Target, the DUF4946 domain-containing protein of Pseudomonas aeruginosa: RASEASDVEQLGSRQLATKLGPGGEKEASIELLSLKMMEEESVEIDGQFQSVFDVVQSGYRKAGLGSRCTTPIRSNLGGLASLETHCRISQGNEVLLTQIVAMALGQRAMYSLVYTASPANSVVYRQSYLRTRASLVLR

Starting design, a 93-residue minibinder: MDEALRARLDREATKLALAVIDEMEEKGITAAERTRTVDGYEITVEAAPDEDDPERYIIFVDVVDEDLNFVNIKFPPLEAQILTRAELEALLA

Here is the predicted structure of the unmutated complex.
């Protein structure tokens, strides 16, 4: 969720890049979230991914939207081993958004990178997502 | 998944990629997507022209089973393939 209402002061940072179309309409976005972890709070990435994923999907369900997501696959986010899934978000039979969710655990932080695009723009900006995923330097 | 099924999925995914490129050229559009089900597997191809080389296309081929697990074929899931039509046709041989 892109709300400024997040009030968890010690937990991390959020960066958002949005691509706008000619009329100012949002075509795609890439969001990087980093959440600080205590060094002794090592957790399994699979369980942590599921927790983050459930929160994101709960937001869609509360808005009356369905989601259809792949099981996660192993990948790489900014040099860290990651899990990644591809989701289609729908209202009824109409797919409204596509989304790729990647998450990795660093030494002191959890990172997630979320690509969201309309179906018509999904392929156009997927390379930008892949370049961002590859170019980040995360610890 | 056995070797014959994987080979069939490779072939059907390649055919679908060529069909997507054909549609883009026929209609003069700069992005297209098609999905096809083969033996309970869902093959989705998305393509757009490469920014740097007019003979190449940026192609994503994602194959999932009925439980939405990604399936590894010649096209890795969630990865861009940058190929010419001729290179795609060669995969079909």
């Amino acid at each position: 969720r892109a709300s400024e209402a997040s009030d968890v002061e010690q937990l991390g940072s959020r960066q958002l890049a949005t691509k706008l179309g000619p009329g100012g309409e949002k075509e795609a976005s890439i969001e990087l979230l980093s959440l600080k972890m205590m060094e002794e709070e090592s957790v399994e990435i699979d369980g942590q991914f599921q927790s983050v994923f459930d929160v994101v999907q709960s937001g869609y369900r509360k808005a009356g939207l369905g989601s259809r997501c792949t099981t996660p696959i192993r990948s790489n986010l900014g040099g860290l081993a990651s899990l990644e899934t591809h989701c289609r978000i729908s209202q009824g039979n109409e797919v409204l958004l596509t989304q790729i969710v990647a998450m990795a655990l660093g030494q002191r932080a959890m990172y997630s990178l979320v690509y969201t695009a309309s179906p018509a723009n999904s392929v156009v900006y997927r390379q930008s997502y892949l370049r961002t995923r590859a170019s980040l330097v995360l610890r | 998944m056995d070797e014959a099924l994987r080979a069939r999925l490779d072939r059907e995914a390649t055919k679908l990629a060529l069909a997507v490129i054909d549609e883009m050229e026929e209609k003069g559009i700069t992005a297209a997507e098609r999905t096809r089900t083969v033996d309970g597997y869902e093959i989705t191809v998305e393509a757009a022209p490469d920014e740097d080389d007019p003979e190449r296309y940026i192609i994503f081929v994602d194959v999932v089973d009925e439980d939405l697990n990604f399936v590894n074929i010649k096209f890795p899931p969630l990865e861009a393939q940058i190929l010419t039509r001729a290179e795609l046709e060669a995969l079909l041989a």

The site on the target combined a helical face, including Val123, Arg126, Gln127, Leu130, Arg131 and Arg133, with strand residues such as Arg68, Ile73, His86 and Arg88, and the loop residues Thr70 and Thr71. Each step made substitutions in the incumbent, the best binder design so far, and was compared with it. All structures and outcomes were computational predictions, and none was checked by experiment.

## Step 1: Positions 31 and 46

With glutamate in place of Ala31 and phenylalanine in place of Glu46, the design ranked far worse. Glu46, on the binder's second strand, had rested against target Val123 and formed a salt bridge with Arg126, while Ala31 grazed Val123 and Val124. The variant had no reliable pose, perhaps because the larger side chains crowded this helix.

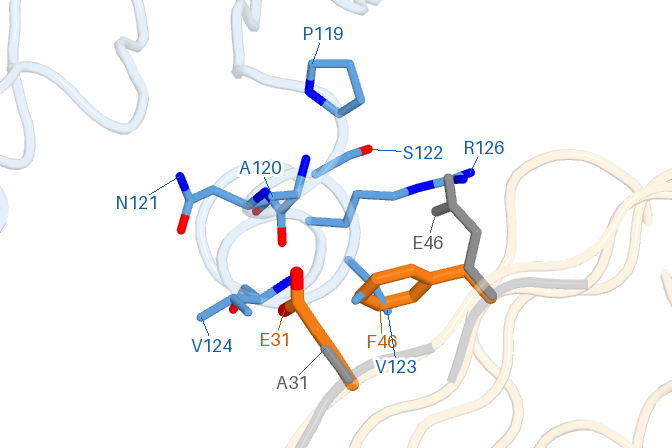
Phe46 and Glu31 laid onto the earlier pose near target Val123, Val124 and Arg126, with old side chains gray, new ones orange and target residues blue. Here and below, any dashes link polar atoms that lie close in one sampled model; some don't hold up in repeat predictions, and the text doesn't count them.

## Step 2: Positions 46 and 62

Asparagine in place of Glu46, with glutamate in place of Asp62, raised predicted affinity, and this design became the incumbent. Both positions gave up salt bridges to target Arg126, although Asn46 still lay against Val123. Glu62, on the third strand, instead packed against and hydrogen-bonded to target His86 and paired with Arg88. Its extra methylene plausibly supplied the reach, but neither substitution was tested alone.

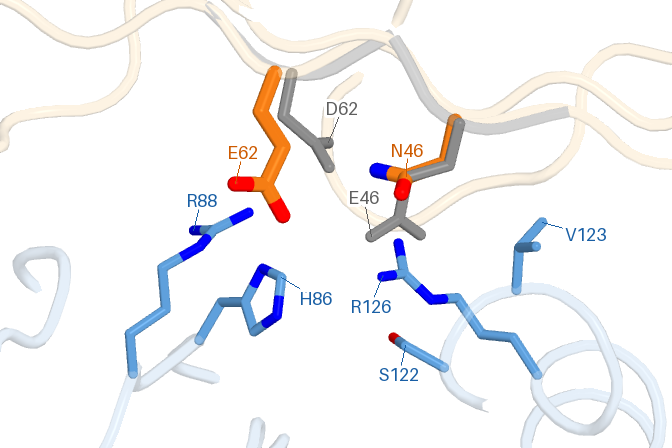
Asn46 and Glu62 with target His86, Arg88, Val123 and Arg126.

## Step 3: Positions 33 and 44

Aspartate in place of Glu33 and asparagine in place of Thr44 made the design less likely to bind, by the model. The shorter acid on the first strand lost its salt bridge to target Arg88. Asn44 hydrogen-bonded to that arginine, Glu62 paired with target Arg126, and Leu78 met target Ile73, but these gains apparently did not compensate.

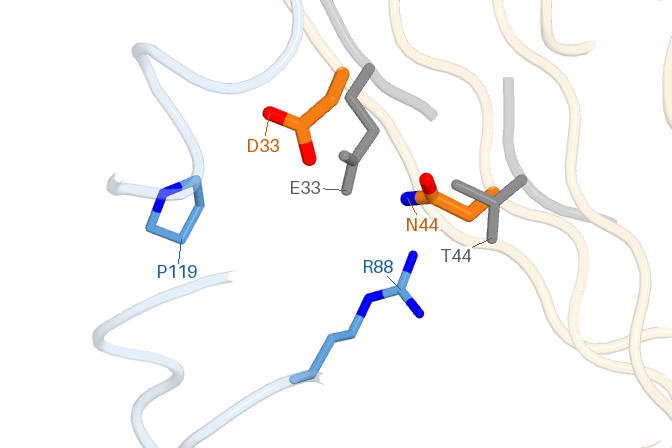
Asp33 and Asn44 with target Arg88 and Pro119.

## Step 4: Positions 47, 58 and 68

Valine in place of Ala47, methionine in place of Ile58 and proline in place of Leu68 sent predicted affinity sharply down. No dependable complex emerged. Leu68, in a binder loop, had packed against target Arg68 and Cys69 and made a backbone hydrogen bond with Thr71. Proline lacks an amide hydrogen and restricts the backbone, so it may have disrupted that arrangement.

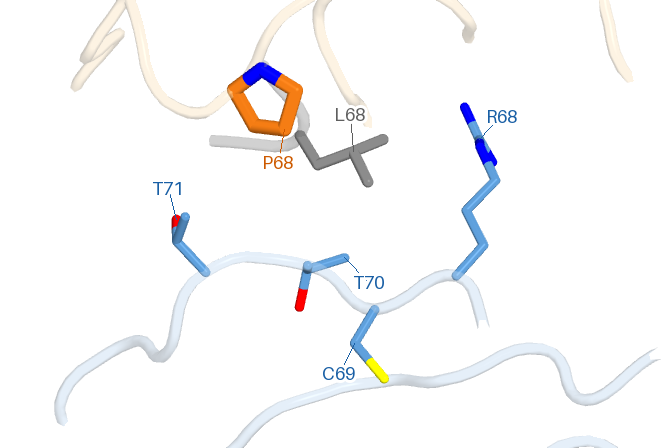
Pro68 laid onto the earlier pose beside target Arg68, Cys69, Thr70 and Thr71.

## Step 5: Positions 47 and 60

The design with tyrosine in place of Ala47 and glutamate in place of Phe60 ranked much worse. Phe60, on the third strand, had covered target Val123, Arg126 and Leu130, whereas Ala47 only brushed Val123. The variant's placement was uncertain, possibly because a carboxylate was a poor cover for that largely nonpolar patch.

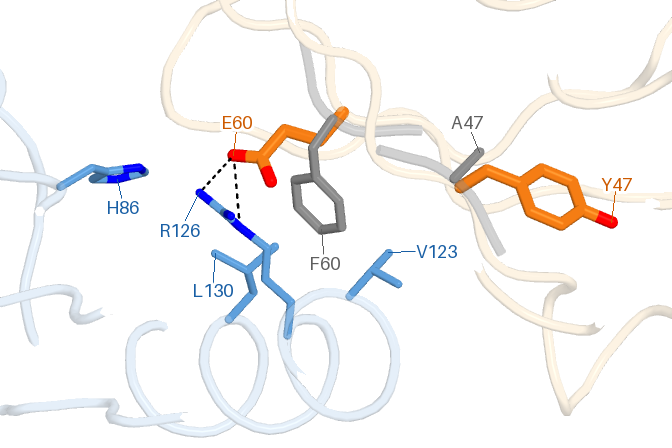
Glu60 and Tyr47 with target Val123, Arg126 and Leu130.

## Step 6: Positions 42 and 68

Predicted affinity fell steeply with tryptophan in place of Glu42 and threonine in place of Leu68. Tryptophan could not reproduce the salt bridge from Glu42 to target Arg68, and threonine offered less nonpolar surface to Arg68 and Cys69. Without a trustworthy pose, the effects could not be separated.

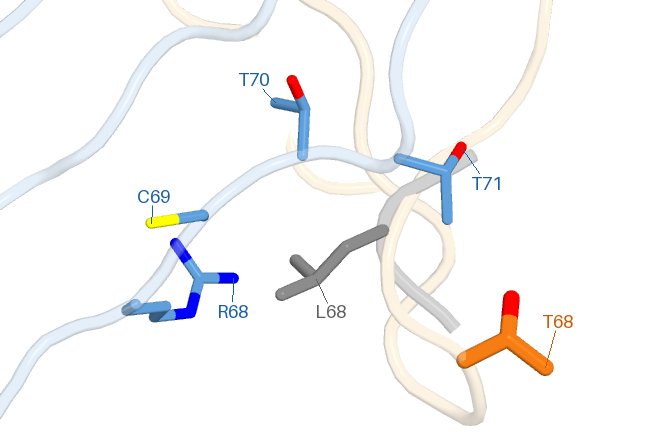
Thr68 laid onto the earlier pose near target Arg68, Cys69 and Thr71.

## Step 7: Positions 64 and 79

Alanine in place of Val64 and aspartate in place of Glu79 left the design far less likely to bind, by the model. Val64 had only skimmed target Thr70, while the loop residue Glu79 had paired with target Arg133. Aspartate may have been too short for that pairing, although no reliable structure was obtained to show it.

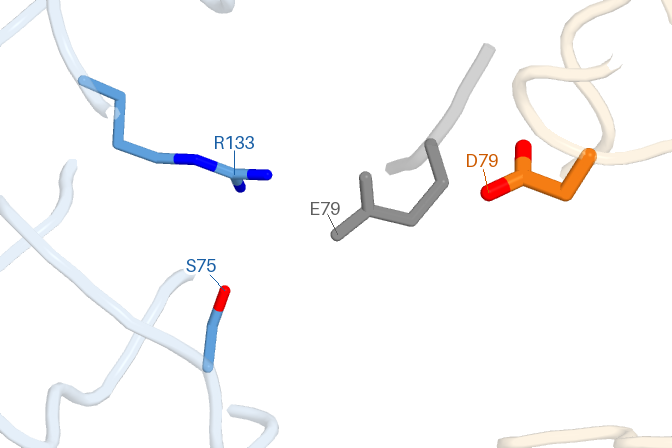
Asp79 laid onto the earlier pose near target Ser75 and Arg133.

## Step 8: Positions 70 and 79

Tryptophan in place of Phe70, together with lysine in place of Glu79, ranked far worse. Binder Phe70 had lain against target Thr70 and Ile73, where an indole may have been too bulky. Lysine also put a positive charge where an acid had faced target Arg133. Either could explain why the docking became uncertain.

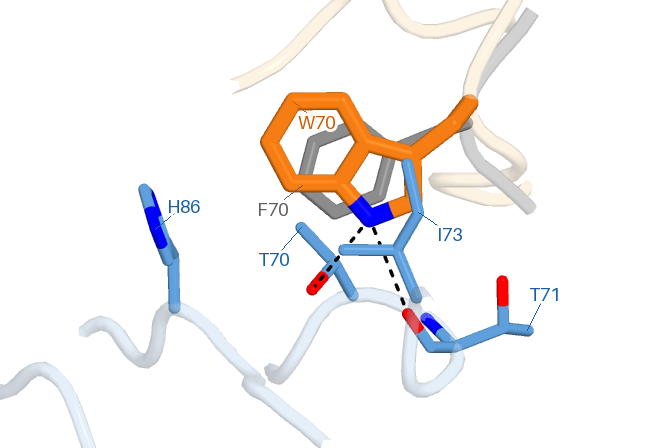
Trp70 with target Thr70, Thr71, Ile73 and His86.

## Step 9: Positions 51 and 60

Aspartate in place of Glu51 and glutamate in place of Phe60 caused a large fall in predicted affinity. Glu51 had made only glancing contact with target Arg131. Glu60 had now appeared with different partners in two variants lacking a credible pose, which suggested that losing the ring was the shared cause.

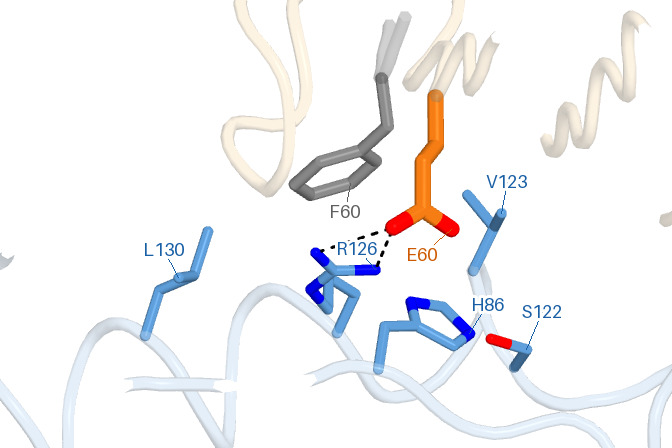
Glu60 with target His86, Val123, Arg126 and Leu130.

## Step 10: Positions 47, 48 and 79

With proline in place of Ala47, asparagine in place of Ala48 and aspartate in place of Glu79, the ranking worsened greatly. The model found no convincing arrangement. Proline could have distorted the second strand, asparagine could have crowded target Val123 where Ala48 had fitted, and the pairing with target Arg133 was again at risk.

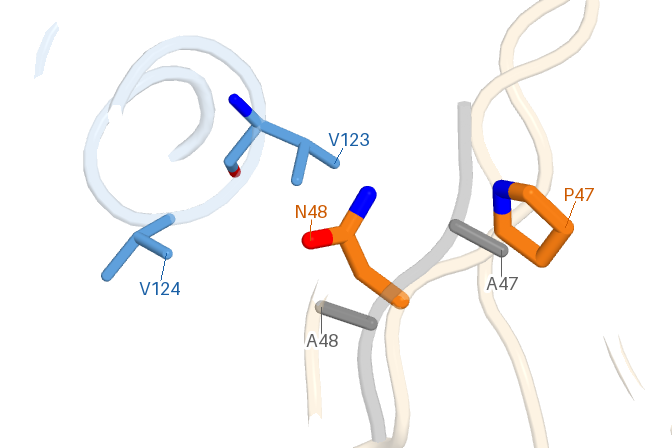
Pro47 and Asn48 laid onto the earlier pose near target Val123 and Val124.

## Step 11: Positions 31, 62 and 79

Isoleucine in place of Ala31 and leucine in place of both Glu62 and Glu79 made binding much less likely, by the model. The acids had engaged target His86, Arg88 and Arg133 through polar interactions that leucine cannot make. That loss probably contributed to the poorly defined complex, as might added bulk near target Val123.

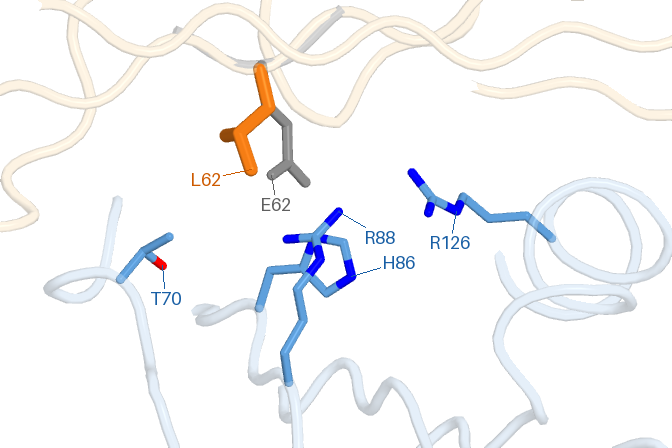
Leu62 laid onto the earlier pose near target His86, Arg88 and Arg126.

## Step 12: Positions 70 and 78

Tyrosine in place of Phe70 and phenylalanine in place of Leu78 ranked better, giving a new incumbent. Tyr70 kept the packing against target Thr70 and Ile73 and added a hydrogen bond to Thr70. Leu78 had met target Glu84 and His86, but the broader ring of Phe78 also reached Ile73, Thr85 and Ile100. Binder Ala80 settled against target Gln127 as well. Either loop substitution, or both, could have produced the gain.

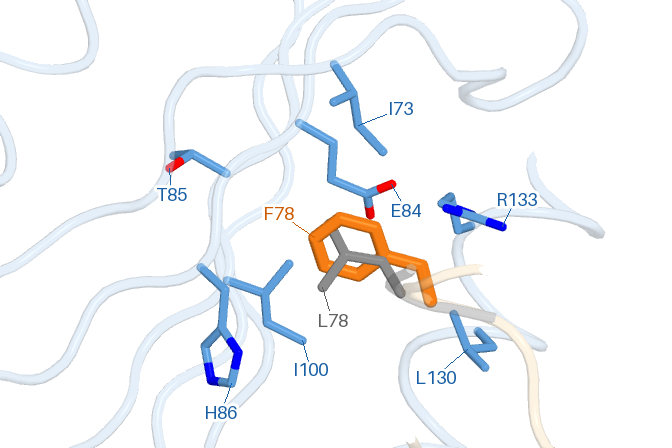
Phe78 with target Ile73, Glu84, Thr85, His86 and Ile100.

## Step 13: Positions 42, 58 and 69

Predicted affinity rose with aspartate in place of Glu42 and alanine in place of both Ile58 and Asn69, and all three were carried forward. The salt bridge to target Arg68 and the hydrogen bond from Asn69 to target Thr71 disappeared, as did Ala80's contact with target Gln127. Ala58 still touched Gln127, however, and the binder's Asp50 and the backbone of Glu51 now hydrogen-bonded to it. The smaller residue at 58 may have let their loop approach.

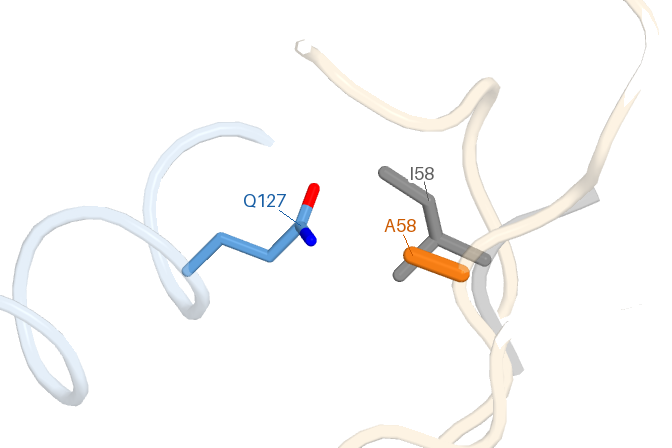
Ala58 with target Gln127.

## Step 14: Positions 42 and 82

Glutamate in place of Asp42 and proline in place of Ile82 left the ranking essentially unchanged, and the incumbent stayed. Glu42 recovered the salt bridge to target Arg68. Around target Gln127, binder Pro49 and Phe60 gained contacts, while Asp50 lost its hydrogen bond and position 82 its faint touch. The restored bridge brought no evident net benefit.

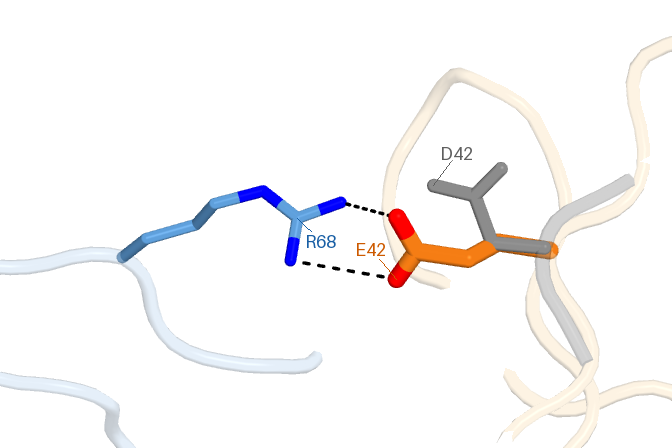
Glu42 with target Arg68.

## Step 15: Positions 50 and 51

Threonine in place of Asp50 and serine in place of Glu51 ranked much worse. Both acids had hydrogen-bonded to target Gln127, and Glu51 had also packed against it and paired with Arg131. The short, neutral replacements probably could not hold this loop on the helix, and no secure pose resulted.

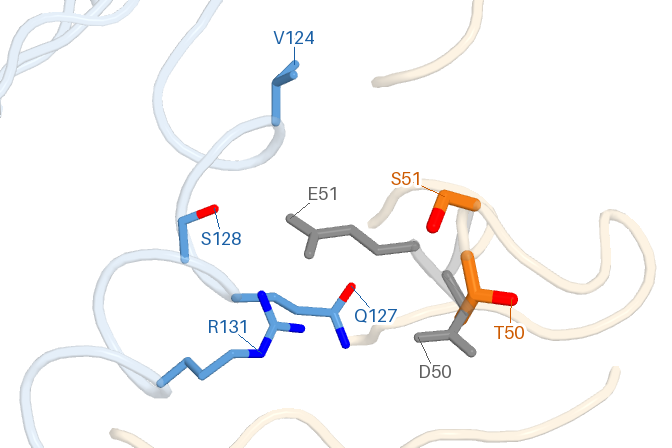
Thr50 and Ser51 laid onto the earlier pose near target Gln127 and Arg131.

## Step 16: Positions 3 and 58

Aspartate in place of Glu3 and leucine in place of Ala58 lowered predicted affinity greatly. Position 3, in the first helix, made no lasting target contact in either form. Leu58 still packed against target Gln127, but Asp50 and Glu51 lost their hold on it. As with the earlier isoleucine, bulk at 58 seemed to keep the loop away.

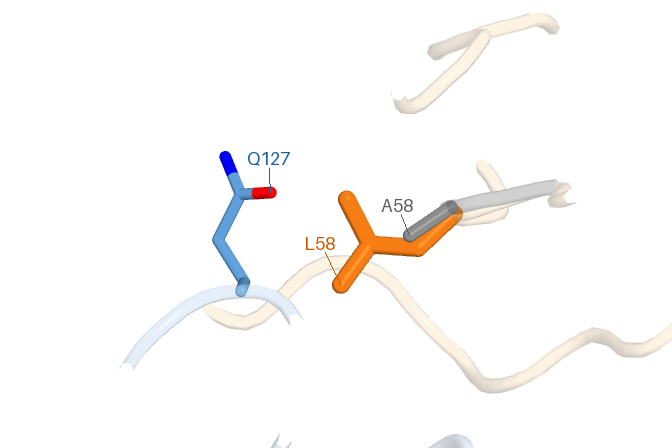
Leu58 with target Gln127.

## Step 17: Positions 70 and 80

The design with phenylalanine in place of Tyr70 and proline in place of Ala80 was far less likely to bind, by the model, and could not be placed reliably. The hydrogen bond to target Thr70 was presumably forfeited, but earlier designs had docked with Phe70. Suspicion therefore also fell on proline, which may have strained the loop near target Leu130.

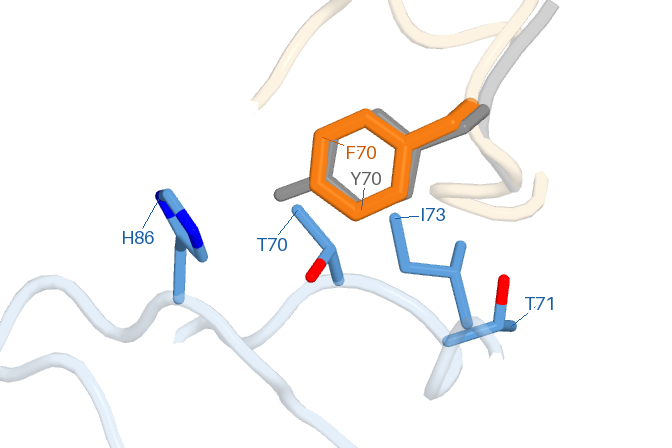
Phe70 with target Thr70, Thr71, Ile73 and His86.

## Step 18: Positions 60 and 69

With tyrosine in place of Phe60 and asparagine in place of Ala69, predicted affinity held about level, so the incumbent was retained. Tyr60 covered target Val123, Arg126 and Leu130 as phenylalanine had, and Asn69 regained its hydrogen bond to target Thr71. Either ring appeared adequate, and that bond appeared dispensable.

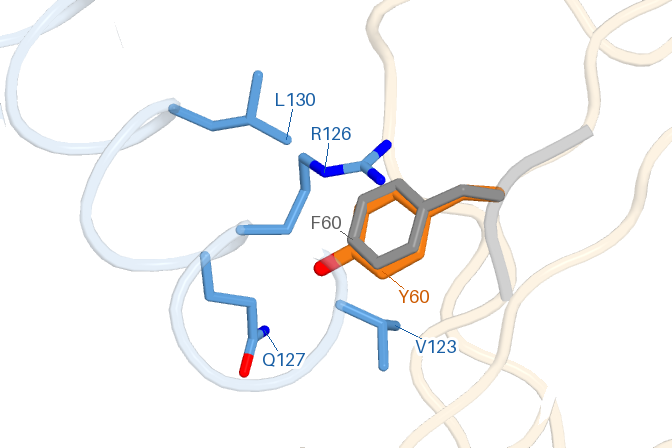
Tyr60 with target Val123, Arg126, Gln127 and Leu130.

## What the target favored

The best design, from step 13, ranked far better than the start and had a confidently predicted interface. It carried Asp42, Asn46, Ala58, Glu62, Ala69, Tyr70 and Phe78.

Final design: MDEALRARLDREATKLALAVIDEMEEKGITAAERTRTVDGYDITVNAAPDEDDPERYAIFVEVVDEDLAYVNIKFPPFEAQILTRAELEALLA

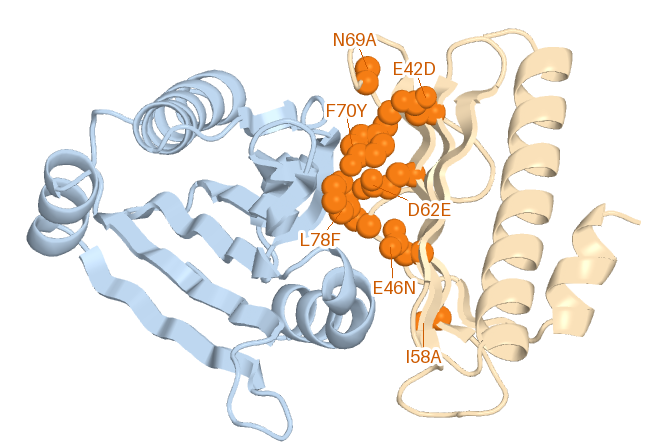
The whole final complex, with the target pale blue, the binder pale orange and side chains that differ from the start as orange spheres.

Against the target's helical face, the predictions favored an aromatic ring at binder position 60 over Val123, Arg126 and Leu130, and compact residues at 46 and 48 beside Val123. They also favored alanine at 58, with Asp50 and Glu51 engaging target Gln127 and Glu51 reaching Arg131. Along the target's strands and loop, they favored glutamates at binder positions 33 and 62, facing Arg88 and His86 respectively. Binder Leu68 lay against target Arg68 and Cys69 with its backbone bonded to Thr71, while Tyr70, Pro77 and Phe78 gathered around target Ile73.

Because substitutions always came in groups, the warnings were inferences. The predictions disfavored charge at binder position 60, bulk at 58, shorter side chains at 33 and 51, and proline at 47, 68 or 80. Every variant that replaced Glu79 also ranked far worse, although its salt bridge was not among the final contacts. Restoring the bonds from positions 42 and 69 brought no clear predicted gain, so a polar contact was not in itself a reason to choose a residue.